# Design review: a minibinder against a DUF3793 family protein

The target was a DUF3793 family protein from Eubacteriales, or possibly one domain of it.

Target sequence: MSQDVFEMMQKMNLHSVETQMAIQCAPVFAGLKMSNLLIVAKEDICKVRQILKSAVISWHVVSMWKEKATILLYREEELKQYLNSEAVYTRLQAMGYEGSLESKLERFSQRYQAYQAGQTDFPHEMGFFLGYPKEDVEGFIVNGGRNYLYAGYWKVYANRKAKISLFEKFENARETMITFVSNGGRIEEFCN

Starting 64-residue binder: MRRRIYVLVRVEYSEDGRYIWVEVSAFQVPGGEPPAYELLPGDATEEEIEEAIRRFIEELREQL

This is the structural model for those sequences.
Amino acid sequence: MSQDVFEMMQKMNLHSVETQMAIQCAPVFAGLKMSNLLIVAKEDICKVRQILKSAVISWHVVSMWKEKATILLYREEELKQYLNSEAVYTRLQAMGYEGSLESKLERFSQRYQAYQAGQTDFPHEMGFFLGYPKEDVEGFIVNGGRNYLYAGYWKVYANRKAKISLFEKFENARETMITFVSNGGRIEEFCN
Amino acid sequence: MRRRIYVLVRVEYSEDGRYIWVEVSAFQVPGGEPPAYELLPGDATEEEIEEAIRRFIEELREQL
């Protein structure tokens, strides 16, 4: 992070929803990633709805657990196309996912909630809903999160050089979005 | 049986040494969950930084 961003963050409310969006979700707001998770206090869900009302970013509450809401922020057409791509579609179908994007998000949310309640193992297909490349999702599963080529925004199992360059773009987007929010910018102006 | 969580800890000092950014993410997919984070004064001790990291790991464990 640049010295200027440190100075801005010192003066910001780091718990405001807009600041949390910038810190947690800059890649999806910058159009560099198709989805991100946002975790906020559950009472802030109404603020998330208000902020995203005019934005191109869709959202889905995955769970409410121990005073927090876990929310998937996503670009609907990009995520729909990715989940319907041949390799991902086949993998999700084998896990019992069917139908519309909304139907798939609901099933994923139910499986995630079952995991949080201690009823099931972790739903590794979450990596597809977060838009990670299939090779990195499968590489993570097969290797138990070890033997990665690089660790940045995610653990990389193939195409290391291209992904390092992408992660640099993610960092730049995060600093840009923090600056935009610190100047009172509206989220829909950043992402639309 | 003991559950594994994989964490990424990021500790970053500002160029002038006045600020410390602490960020902790849990990994259950190739990438981390959204981070827990805090901005500390640059004179924070190693013990204060470690305590922040431990607190964030516990918060993430409770969320997951």

The site spanned the target's N-terminal helical region around Phe6, strand residues including Leu37 and Ile39, and helices and loops from Tyr112 to Arg174. Every structure and outcome here was computed by a prediction model, not measured in a laboratory. Each trial made its replacements in the baseline, the best design up to that point.

## 1. W21I and L64E

Compared with the baseline, the binder carrying W21I and L64E showed a large loss of predicted affinity. No reliable binding arrangement emerged. Binder strand residue Trp21 had covered target Met1, Phe6, Met9 and Ile23, while terminal Leu64 only grazed the target. Shrinking the tryptophan plausibly left that hydrophobic patch underfilled, though the new charge may have contributed.

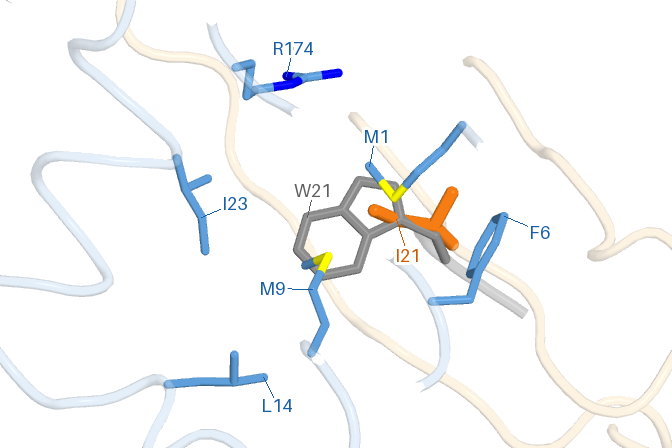
W21I near target Met1, Phe6, Met9 and Ile23, with the old side chain gray, the new one orange and target residues blue. In every panel, a dashed line is a polar contact in that particular model; the discussion ignores those that don't recur across predictions.

## 2. P30A and P35I

With P30A and P35I, predicted binding improved, and both were carried forward. In the binder's loop, Ala30 kept proline's contact with target Phe140 and backbone hydrogen bond to Lys155, but shed its other contacts. Strand residue Ile35 settled against target Gln24, and binder Gly32 gained a backbone bond to target Tyr153. Removing the prolines may have freed the backbone to fit better.

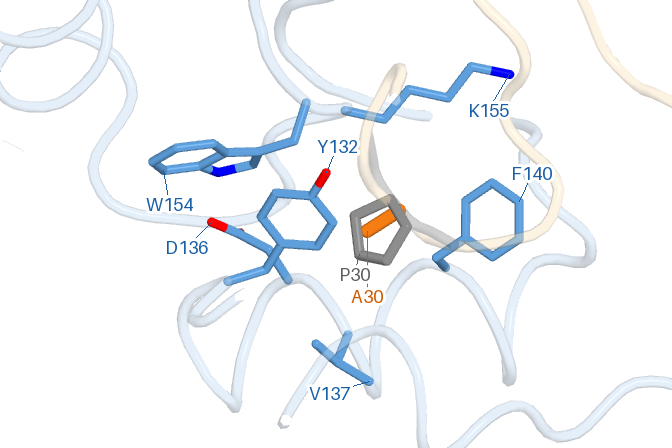
P30A near target Tyr132, Phe140, Trp154 and Lys155.

## 3. G32F and L64W

The modelled interaction of the G32F and L64W variant lost strength against the baseline. Binder Phe32 added contact with target Gly152 and Tyr153, and Trp64 lay against target Tyr112, Tyr115 and Phe122. Binder Pro34 and Ile35 changed partners, hinting that the bulk displaced the strand, but the contacts did not clearly explain the loss.

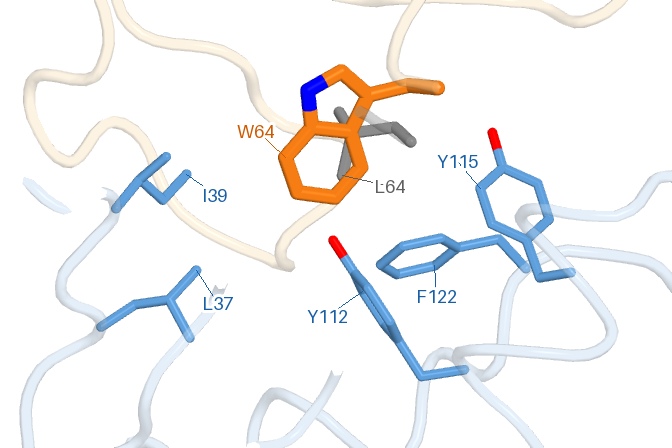
L64W near target Tyr112, Tyr115 and Phe122.

## 4. E12A and E33R

The binder carrying E12A and E33R showed a loss of predicted affinity. Binder loop residue Glu33 had formed a salt bridge with target Lys33 and hydrogen bonds to Asn36, Tyr132 and the Leu37 backbone. Arginine abandoned this network and sat near the similarly charged target Arg174. Binder Ala12 also lacked glutamate's bond to the target Met1 backbone, so either replacement could have been costly.

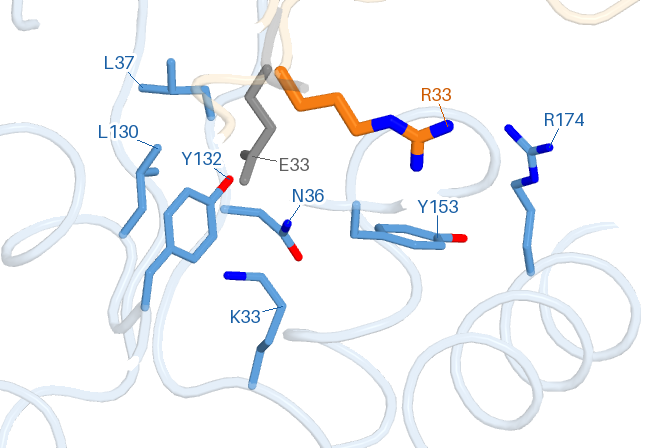
E33R near target Lys33, Asn36, Tyr132 and Arg174.

## 5. E12P and E15V

With E12P and E15V, predicted binding deteriorated sharply, leaving no dependable model of the complex. Binder Glu12 had bonded to target Met1, and the backbone of loop residue Glu15 to target Gln3. Proline lacks a backbone NH and may have distorted the strand leading into that loop.

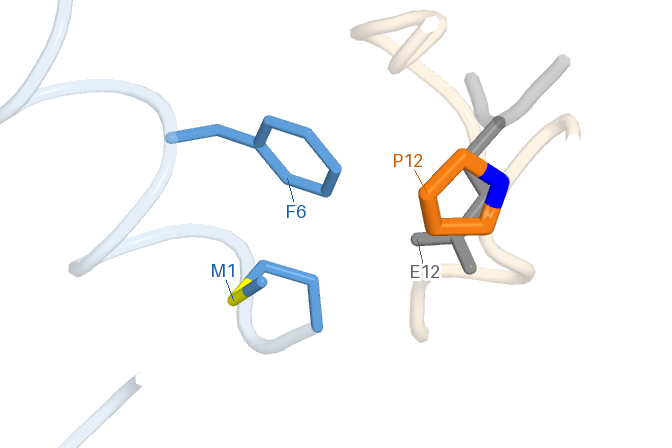
E12P near target Met1 and Phe6.

## 6. Y19F and E62D

The Y19F and E62D variant roughly kept the baseline's predicted strength and was not adopted. Binder strand residue Phe19 met target Phe6, Glu7 and Gln10 as tyrosine had, suggesting the hydroxyl was dispensable. Binder helix residue Asp62 retained the backbone bond to target Trp65 and added a salt bridge to Lys66, without evident net benefit.

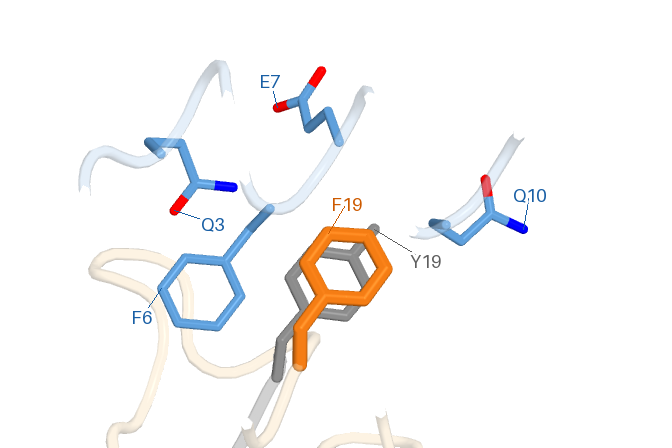
Y19F near target Phe6, Glu7 and Gln10.

## 7. R18Y and L64F

The binder carrying R18Y and L64F showed a large loss of predicted affinity, and could not be placed reliably on the target. Tyrosine could not reproduce the salt bridge from binder loop residue Arg18 to target Glu7. That was a plausible cause, although an aromatic at binder position 64 had also accompanied the loss in trial 3.

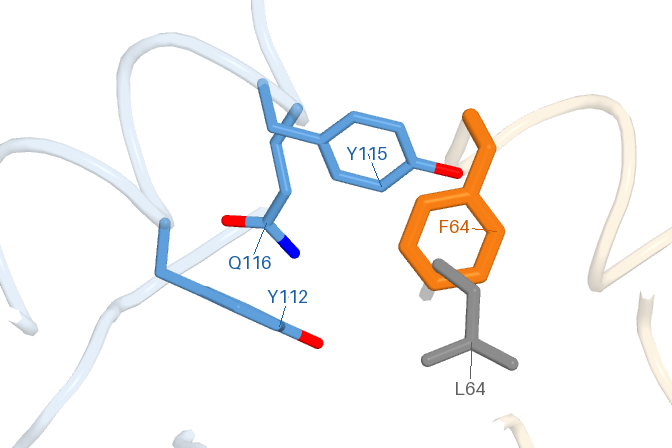
L64F near target Tyr112, Tyr115 and Gln116, with the variant laid onto the earlier design's pose.

## 8. E15P, E62D and Q63K

With E15P, E62D and Q63K, predicted binding deteriorated. Binder Pro15 exchanged a backbone bond to target Gln3 for contact with Gln3 and Phe6, and Asp62 bonded to target Lys66 instead of Trp65. At the end of the binder's helix, Lys63 lost glutamine's backbone bonds to target Tyr112 and Gln116 and brought positive charge beside Lys68, a possible source of repulsion.

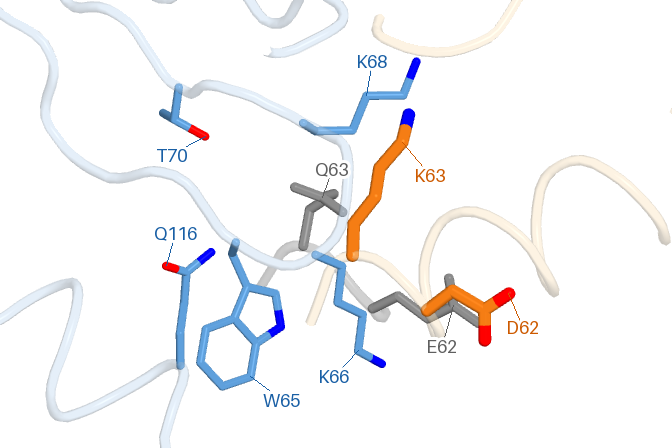
Q63K and E62D near target Trp65, Lys66, Lys68 and Gln116.

## 9. S14N and I35L

The modelled interaction of the S14N and I35L variant lost strength. Binder loop residue Asn14 still touched target Phe6 and gained a hydrogen bond to Gln3, but binder Glu15 and Asp16 lost their backbone bonds to that glutamine, perhaps a poor exchange. Binder Leu35 contacted target Ile39 rather than Gln24.

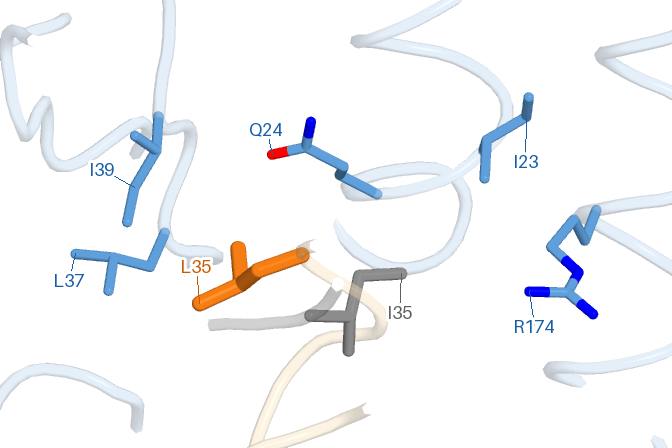
I35L near target Gln24 and Ile39.

## 10. Q28K and I35L

The binder carrying Q28K and I35L showed essentially no change in predicted affinity, so the baseline stood. Binder loop residue Lys28 stayed against target Phe122 but lost glutamine's hydrogen bond to Tyr115. Binder Leu35 kept the target Gln24 contact this time, making S14N the likelier, though unproven, liability in trial 9.

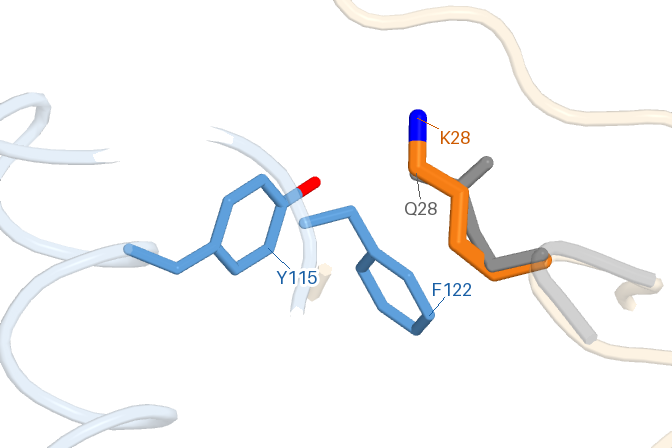
Q28K near target Tyr115 and Phe122.

## 11. L39F and Q63R

With L39F and Q63R, predicted binding deteriorated sharply. Binder strand residue Phe39 kept leucine's contacts with target Phe6, Met9 and Gln10 and reached Leu14, while binder Tyr19 lost touch with target Glu7. Binder Arg63 touched target Ile39 instead of Lys68 and lost the backbone bond to Tyr112. Crowding or unwelcome charge may have contributed, but the contacts did not explain so large a drop.

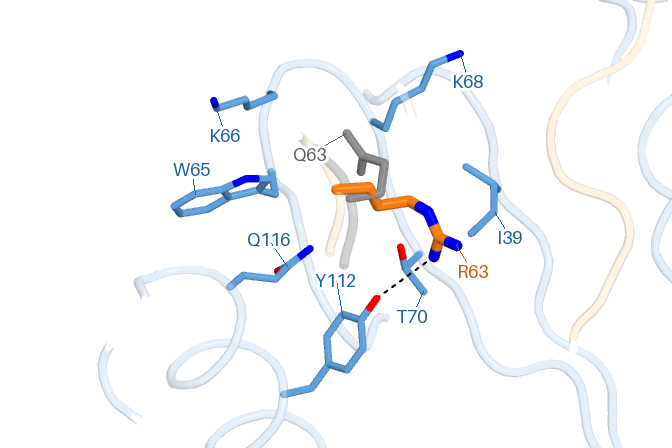
Q63R near target Ile39, Lys68, Tyr112 and Gln116.

## 12. R3K, Y6Q and V29N

The modelled interaction of the R3K, Y6Q and V29N variant gained strength, and it became the baseline. All three lay in binder loops. Where tyrosine had only brushed the surface, Gln6 hydrogen-bonded to target Lys155 and the Gly144 backbone and touched Gly145. Lys3 drew back from target Tyr115, and Asn29 kept target Phe122 while releasing Met126 and Tyr132. The new polar bonds were a plausible source of the gain, though no replacement was tested alone.

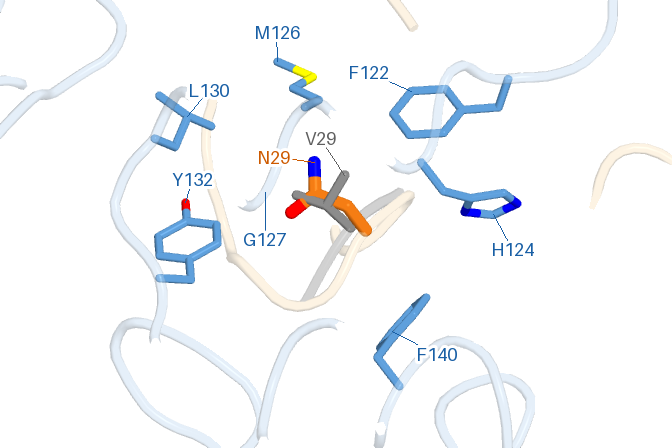
V29N near target Phe122, Met126 and Tyr132.

## 13. Q28P and P34H

The binder carrying Q28P and P34H showed a gain in predicted affinity, and both were kept. Binder strand residue His34 preserved contact with target Leu37 and Ile39, reached Met126 and hydrogen-bonded to Tyr112, apparently suiting a greasy patch with a polar edge. Binder Pro28 stayed against target Phe122 without the Tyr115 bond and may have stiffened the loop.

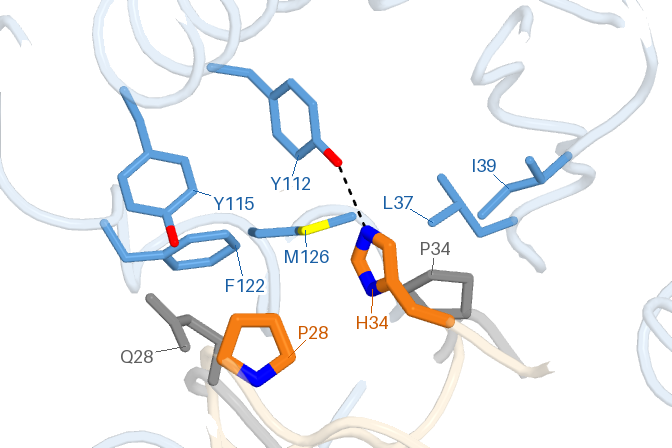
P34H and Q28P near target Leu37, Ile39, Tyr112, Phe122 and Met126.

## 14. R10T, E15P and N29T

With R10T, E15P and N29T, predicted binding held about steady, and the baseline remained. Binder strand residue Thr10 lost arginine's salt bridge to target Glu171, but also its possible repulsion from Arg174. Binder Thr29 added a hydrogen bond to target His124, and Pro15 again rested against target Gln3 and Phe6. These effects may have been small or offsetting.

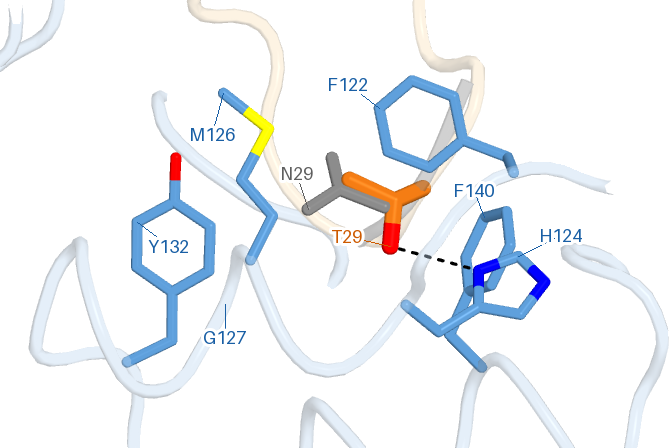
N29T near target Phe122 and His124.

## 15. E12A, F27H and A30L

The modelled interaction of the E12A, F27H and A30L variant lost strength. Binder Leu30 regained proline's broad contacts, including target Tyr132, Val137 and Trp154. However, binder loop residue His27 lost phenylalanine's hold on target Trp154 and Lys155, Ala12 lost the bond to target Met1, and binder Gln6 let go of target Gly144. Extra contact at position 30 apparently could not compensate.

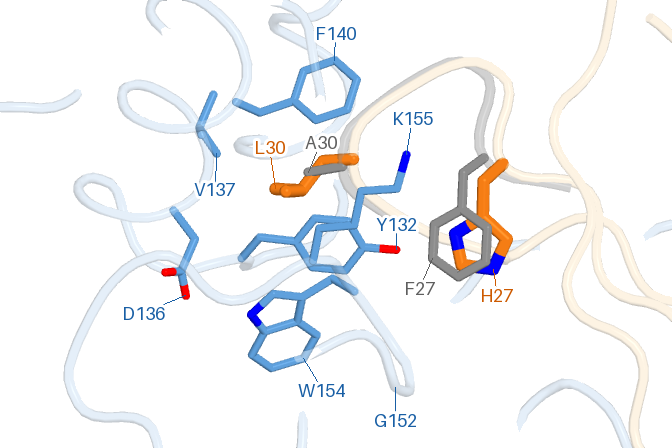
A30L and F27H near target Tyr132, Phe140, Trp154 and Lys155.

## 16. L8K, E23R and E33H

The binder carrying L8K, E23R and E33H showed a large loss of predicted affinity. Binder His33 still touched target Leu37 but lost glutamate's polar network. On the binder's strands, Arg23 traded a salt bridge with target Arg174 for one with Glu171, leaving two positive charges close together, and Lys8 gained a bond to the target Ala151 backbone. Removing both acids probably outweighed the new bonds.

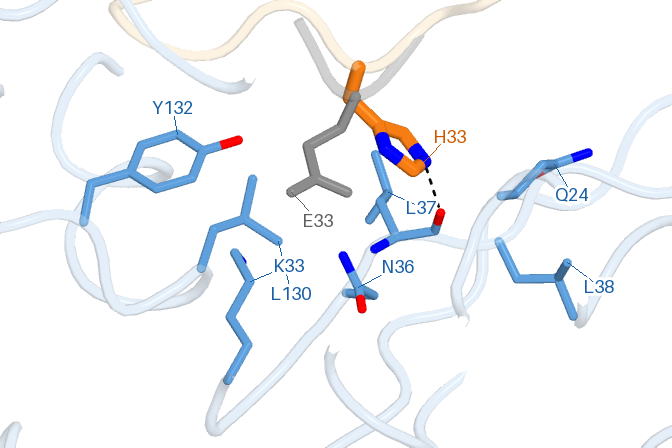
E33H near target Lys33, Asn36, Leu37 and Tyr132.

## The final design and what the target wants

The best design came from trial 13 and carried R3K, Y6Q, Q28P, V29N, P30A, P34H and P35I. It was predicted to bind far better than the start, with a confidently modelled interface.

Final sequence: MRKRIQVLVRVEYSEDGRYIWVEVSAFPNAGGEHIAYELLPGDATEEEIEEAIRRFIEELREQL

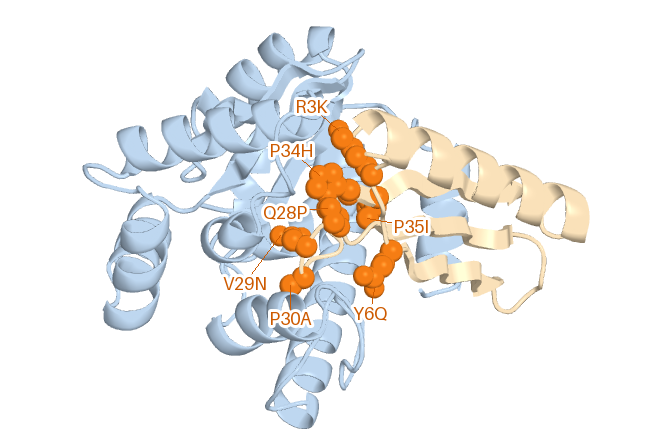
The final complex, with the target pale blue, the binder pale orange and side chains that differ from the start as orange spheres.

Because replacements always came in groups, preferences at single positions remained inferences. The predictions favored hydrophobic cover for the target's Phe6 region, from binder Trp21, Leu39 and an aromatic at 19, plus binder Phe27 against target Trp154. They favored acids at binder 33 and 23, facing target Lys33 and Arg174, along with binder Glu12 bonded to target Met1 and Arg18 paired with target Glu7.

The modelled gains came with glutamine at binder 6 reaching target Gly144 and Lys155, histidine at 34 reaching target Tyr112, proline at 28, and alanine and isoleucine replacing the prolines at 30 and 35. Binder positions 10, 29 and 62 appeared more tolerant.

The predictions argued against shrinking binder Trp21, removing those charged partners, placing a positive residue at 63, or adding bulk at 30, 32, 39 or 64 merely to make more contact.